A tyrosine, with a lysine one helical turn away, marked one end of the binding site on the target, a putative short chain oxidoreductase (CsgA) from leotiomyceta. Beyond it lay a largely hydrophobic helical face and an exposed strand edge.

Target sequence: MASVLITGTSRGLGLALVEHILTLPSTIIGTIYATTRASSAPEALSELINSSNGRVHHVQLDVTDASSVAAAVHNVNQLSSGRGIDILINNAGRLGENSGKASAMTAADLETTFATNVMGVHRVTAAFLPLLREENSSSVPCTAYKISKAALSMLTVQYAAELASERFTVFEISPGWLQTDLGGEHAHLRPDVGAREVVRIVLEAKPERDNGVFRDICVEGFEGFYTGENPPW

Starting minibinder: MFEELDTIETEDKIIKIKRLPFPDGSSFRFTMLFDKETGELLLLIVHLFRADENGDELPPESIMVMKKDPPD

Every structure and binding outcome described here came from computation, not experiment. The 72-residue binder laid its sheet against the target's helices and paired its fifth strand with the exposed edge. Residues numbered 95 and above belong to the target, and the rest to the binder. Each round mutated the parent sequence, meaning the best design up to that point.

In round 1, variant R50K/E61D had higher predicted affinity than the starting design and became the parent sequence. Loop position 50 still rested against the target's Y145. On strand 5, E61 had only touched that tyrosine, whereas D61 also hydrogen-bonded to it, met P175 and formed a salt bridge with K149. The shorter acid probably placed its charge better, although neither mutation was tested alone.

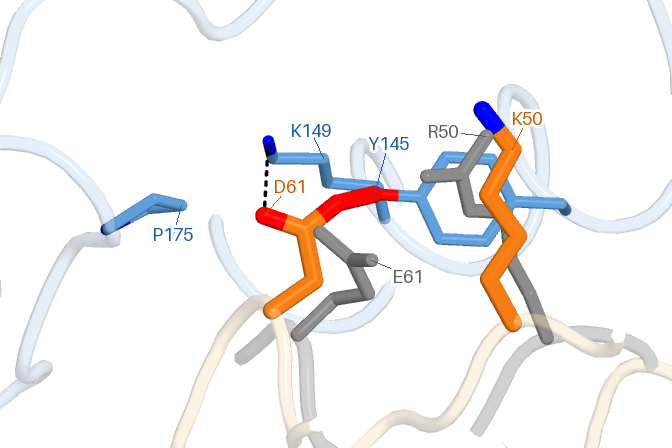
E61D and R50K beside target Y145, K149 and P175, with old side chains gray, new ones orange and target residues blue. Here and below, any dashes link polar atoms that lie close in one sampled model; the text goes by what most predictions agree on, which may be fewer bonds.

In silico, M66L/D69N lowered affinity in round 2 and was dropped. L66 met the same target residues as methionine had: L163, F168 and V170. N69 added hydrogen bonding with R167 but lost F168. Branched leucine may have fitted less comfortably than flexible methionine, but the contacts did not settle the cause.

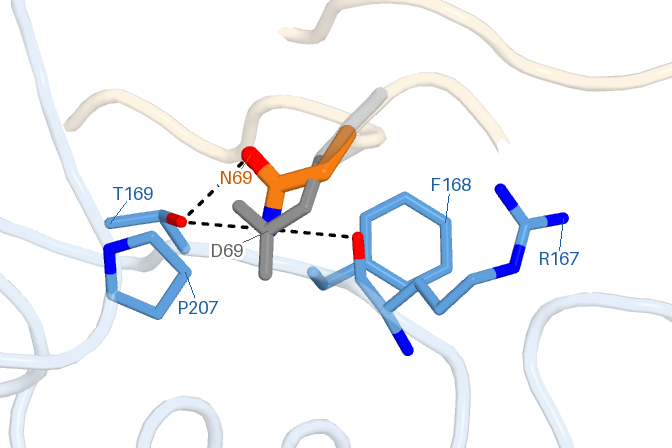
D69N near target R167, F168, T169 and P207.

Of the parent sequence and round 3's F49Y/D61V variant, the better predicted binder was the parent. F49 had only grazed Y145, and Y49 found no lasting partner. Valine at 61 gave up both the hydrogen bond to Y145 and the salt bridge to K149, the likelier source of the loss.

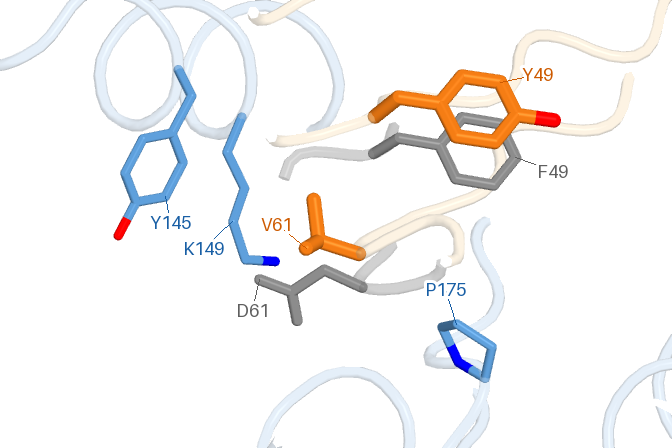
D61V and F49Y with target Y145, K149 and P175.

Round 4's variant, I45V/L48E/K68R, had far lower predicted affinity than the parent sequence. It could not be placed reliably on the target, so its contacts were unknown. In the parent, I45 had touched V198, K68 had met E166 and F168, and L48 had nestled among Y145, S148 and K149. Burying a charge at 48 was one plausible cost.

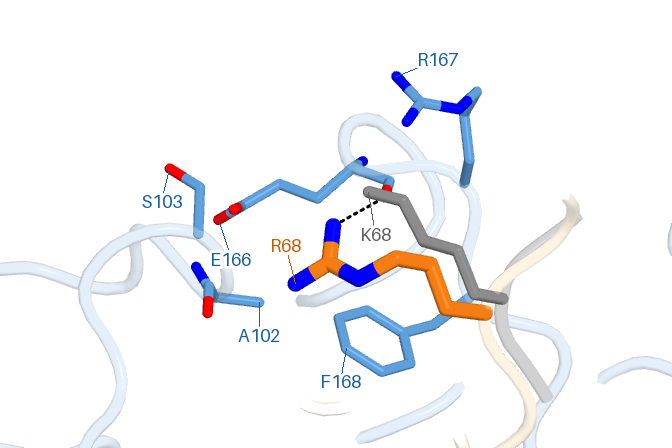
K68R with target S103, E166, R167 and F168.

In round 5, F22Y/S62L was predicted to reduce affinity sharply. On strand 2, F22 had reached V118, H122 and A144, but tyrosine kept only H122, and the binder's F28 lost F114. L62 pressed against K149, L152 and E172, which serine had merely brushed. The added hydroxyl or the extra bulk may have shifted the sheet on the helices.

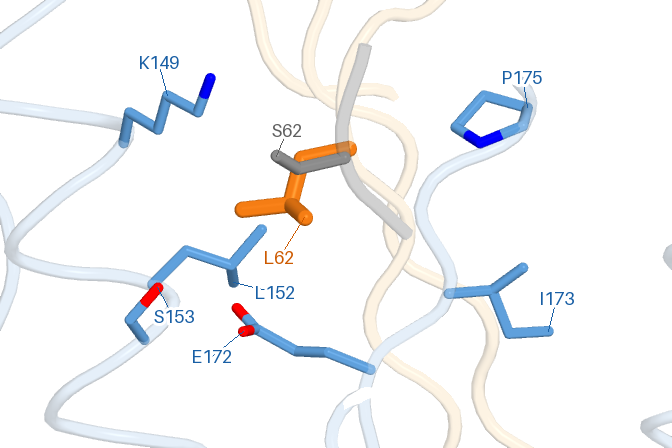
S62L among target K149, L152, E172 and P175.

Between the parent sequence and L48H/S62V/I63V in round 6, the prediction favored the parent by a wide margin. H48 kept leucine's neighbors while making that spot more polar, and V62 met K149 and E172. V63 held its backbone bond to I173 but lost V198, while the binder's F22 left H122 and A144. New contacts elsewhere apparently did not compensate.

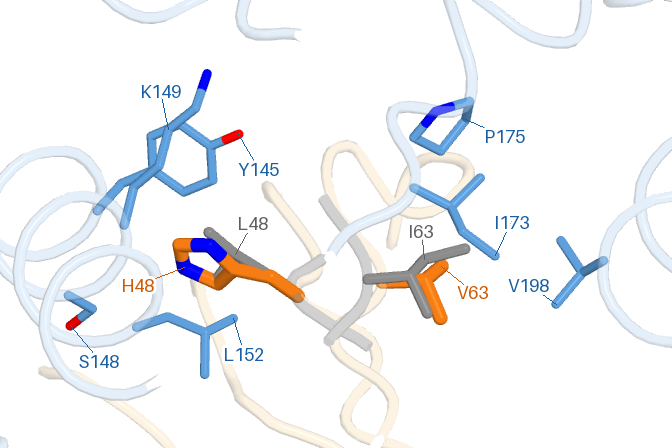
L48H and I63V with target Y145, S148, K149, I173 and V198.

Variant E4D/K18S/D69N showed higher modelled affinity in round 7 and was carried forward. On strand 2, S18 replaced lysine's salt bridge to E111 with a hydrogen bond, while D4 brought a like charge near that glutamate. N69 again traded F168 for more hydrogen bonding with R167. The binder's F30 and F34 gained L110, and E40 reached S103, so better seating may have outweighed the poorer electrostatics. D69N had now appeared in both a loss and a gain, leaving its own effect uncertain.

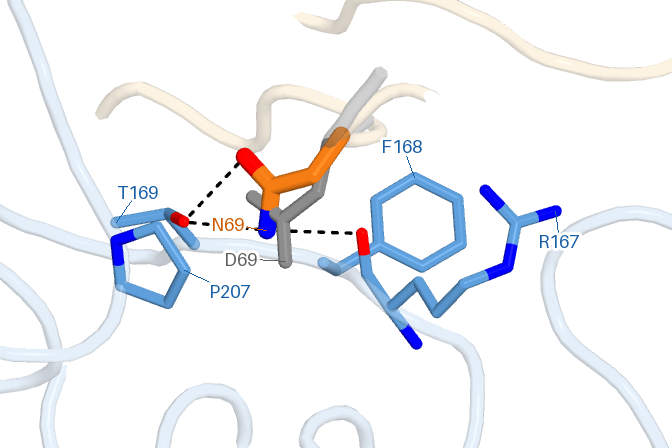
D69N beside target R167, F168, T169 and P207.

In silico, round 8's L48K/I63Y greatly weakened binding. Y63 kept its backbone bond and neighbors and added packing against I173. K48 still touched Y145 and hydrogen-bonded to S148, but no longer packed against S148 or K149. As in rounds 4 and 6, a polar replacement for L48 accompanied a large loss, suggesting that this strand 4 position needed a hydrophobic side chain.

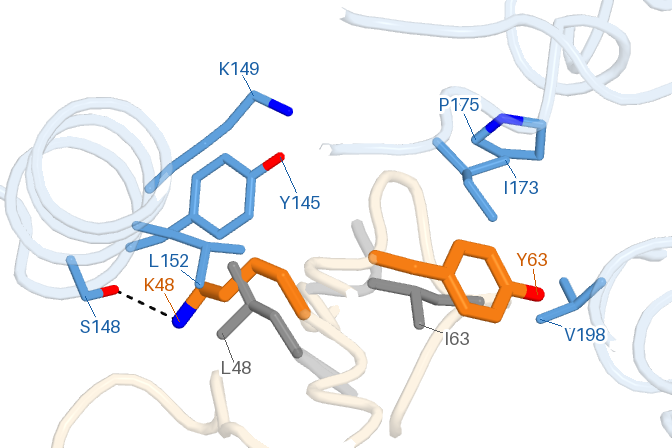
I63Y and L48K with target Y145, S148, K149, I173, P175 and V198.

Of the parent sequence and D6E/K16E/F28Y in round 9, neither was clearly the better predicted binder, so the parent stayed. Position 6 remained off the interface, and E16 settled against A107. On strand 3, Y28 retained phenylalanine's contacts with F114, V118, S148 and L152 and added a hydrogen bond to the S148 backbone. F30 lost L110 and M64 lost V170, perhaps offsetting the gains.

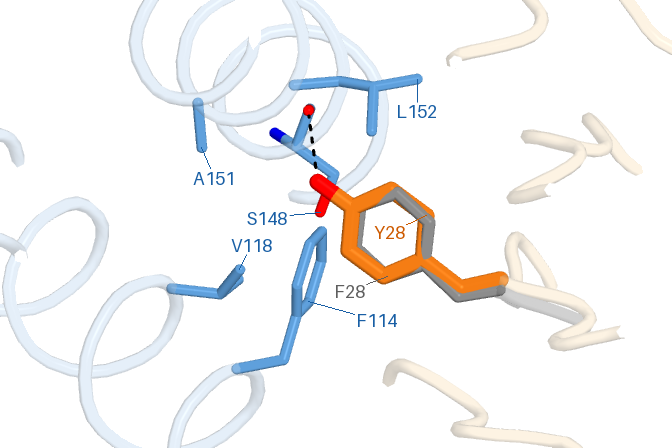
F28Y among target F114, V118, S148 and L152.

In round 10, variant D6E/K68M had higher computed affinity and became the parent sequence. E6 again made no stable contact. K68 had lain against F168 with its charge close to the target's R167, and methionine kept that packing without the charge. Relief of repulsion was the likeliest explanation, though K68M was not tested alone.

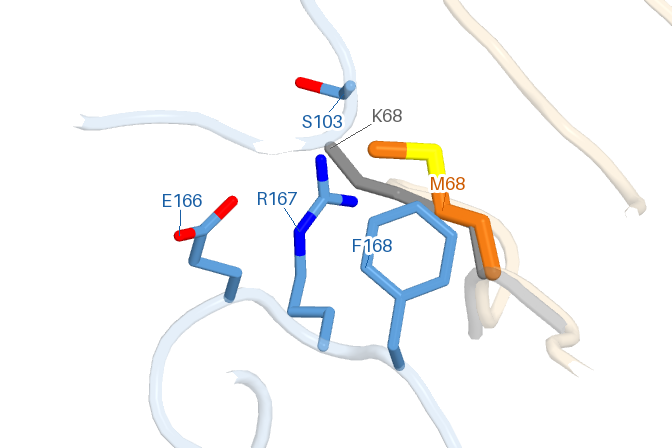
K68M near target S103, E166, R167 and F168.

F28L/N69D was predicted to lower affinity in round 11. L28 reached V118 and L152 but lost F114 and S148, suggesting that leucine could not fill the space between the helices as the ring had. D69 gained side-chain contacts with R167 and T169, while the binder's M64 slipped away from T156 and V170.

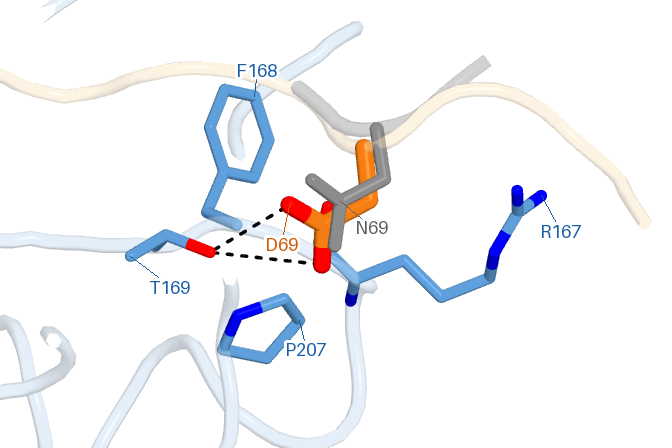
N69D with target R167, F168, T169 and P207.

Round 12 compared E40Q/K67V/P71I with the parent sequence, and the parent was expected to bind better. Q40 still touched S103, and I71 leaned on R167. V67 preserved the strand pairing with T169, but lost lysine's hydrogen bonds to the backbone of V202 and L203. An amine on a long arm suits the exposed carbonyls near a helix end, and valine offers no equivalent.

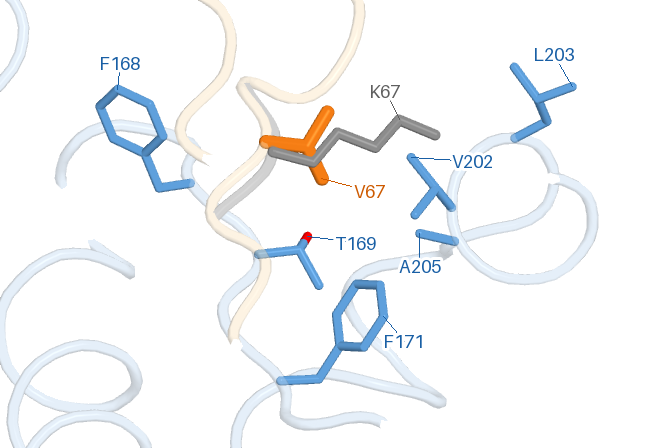
K67V near target T169, V202 and L203.

Variant K67W/M68I, in round 13, had lower predicted affinity than the parent sequence. Tryptophan spread over T169, V202 and A205, and I68 touched R167 as well as F168. The hydrogen bonds to V202 and L203 were again missing, and extra packing seemed a poor substitute.

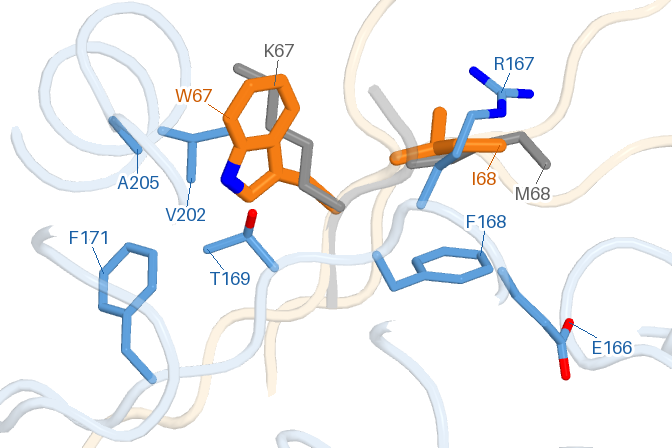
K67W and M68I with target R167, F168, T169, V202 and A205.

In silico, L41T/M64V/N69I cut affinity steeply in round 14. T41 kept its backbone bond to S103 but stopped packing against S103 and F168. M64 had stretched across L152, T156, Y159 and V170, whereas valine reached only L152 and E172. I69 retained the backbone bond to R167. Shortening the side chains at 41 and 64 probably left hydrophobic surface uncovered, and F30 and F34 also lost L110.

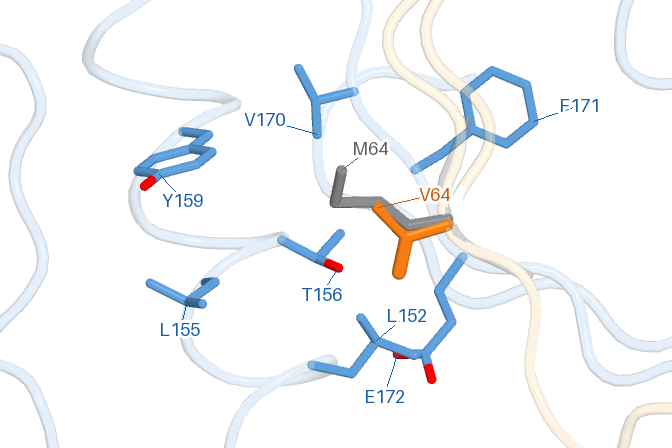
M64V among target L152, T156, Y159, V170 and E172.

Of the parent sequence and round 15's F28Y/M68K, the stronger modelled binder was the parent. Y28 again bonded to the S148 backbone, and K68 gained a hydrogen bond to S103 but put a positive charge back beside R167. Since F28Y had been part of a neutral change in round 9, the lysine was the likelier cause.

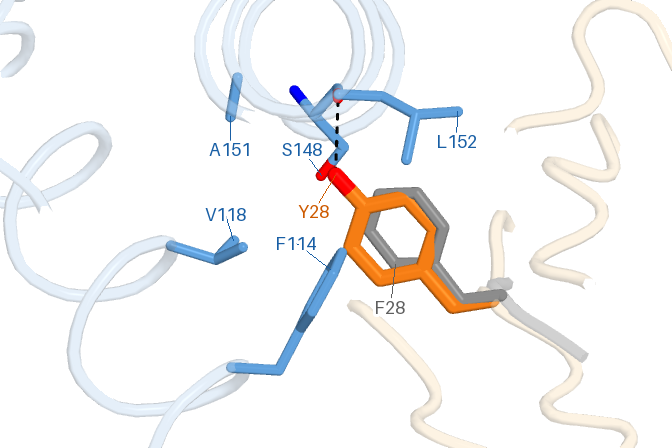
F28Y beside target F114, V118, S148 and L152.

In round 16, variant F28Q/F30W had much lower computed affinity than the parent sequence. Q28 only skimmed the residues that phenylalanine had lain against. W30 kept L110, E111 and F114, but the binder's V46 lost F114. A polar amide probably suited this greasy patch poorly, and the larger ring may have crowded its neighbors.

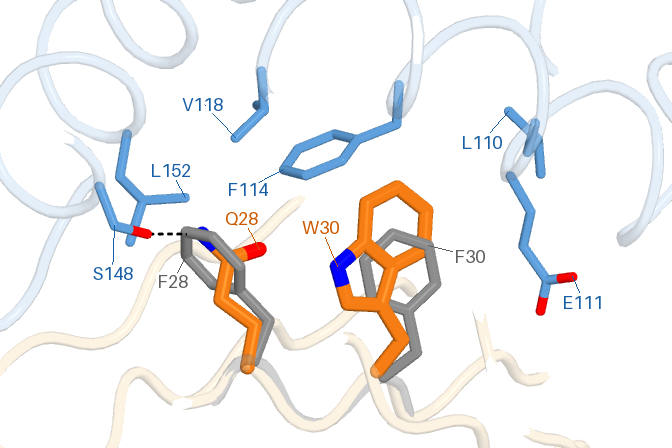
F28Q and F30W with target L110, E111, F114, V118, S148 and L152.

F2I/K67R/M68K was predicted to weaken binding greatly in round 17. I2 kept E111 but lost A115. R67 bonded to the backbone of V202 and A205 instead of V202 and L203, and K68 bonded to the E166 backbone while still touching F168. Elsewhere, F30 lost L110 and E111, and L43 lost V202, suggesting a broad loosening that could not be assigned to one mutation.

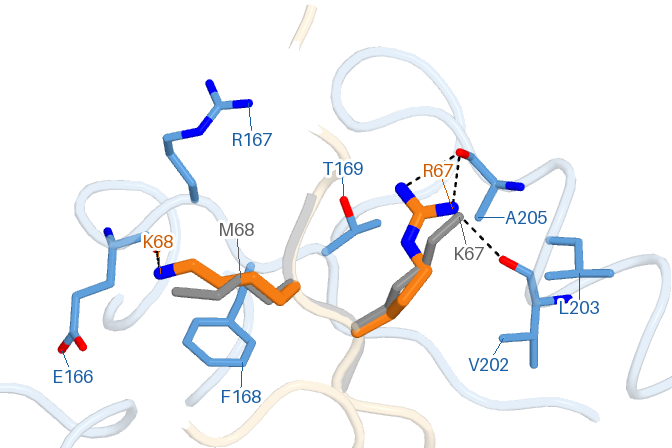
K67R and M68K with target E166, F168, V202, L203 and A205.

The best design overall came from round 10. It carried E4D/D6E/K18S/R50K/E61D/K68M/D69N, had a confidently modelled interface, and was predicted to bind far better than the starting design.

Final sequence: MFEDLETIETEDKIIKISRLPFPDGSSFRFTMLFDKETGELLLLIVHLFKADENGDELPPDSIMVMKMNPPD

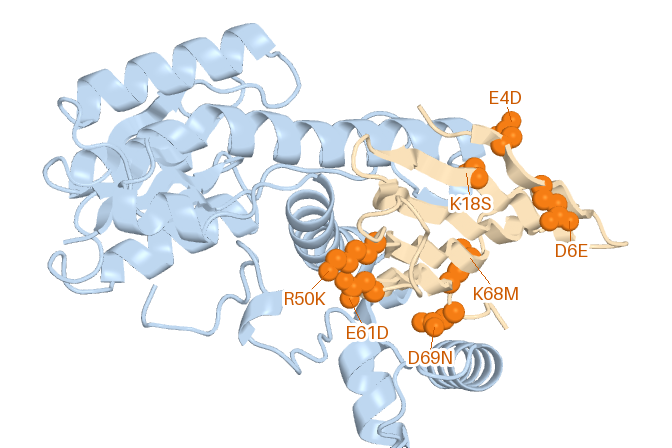
The final complex, with the target pale blue, the binder pale orange and side chains that differ from the start as orange spheres.

Taken together, the predictions favored a binder that extended the target's sheet, with backbone bonds from positions 63, 65, 67 and 69 to I173, F171, T169 and R167, and covered the adjoining surface with hydrophobic side chains. These were phenylalanines at 22, 28 and 30, leucines at 41 and 48, and long, flexible methionines at 64 and 66. Around that core, they favored aspartate at 61 for Y145 and K149, a small serine at 62, lysine at 67 for the V202 and L203 backbone, and uncharged methionine at 68 beside R167.

The changes to avoid, by the same predictions, were polar residues at 48, loss of the aromatic ring at 28, extra bulk at 62, shorter side chains at 41 and 64, and replacement of D61 or K67. Because every round combined mutations, each of these preferences remained an inference.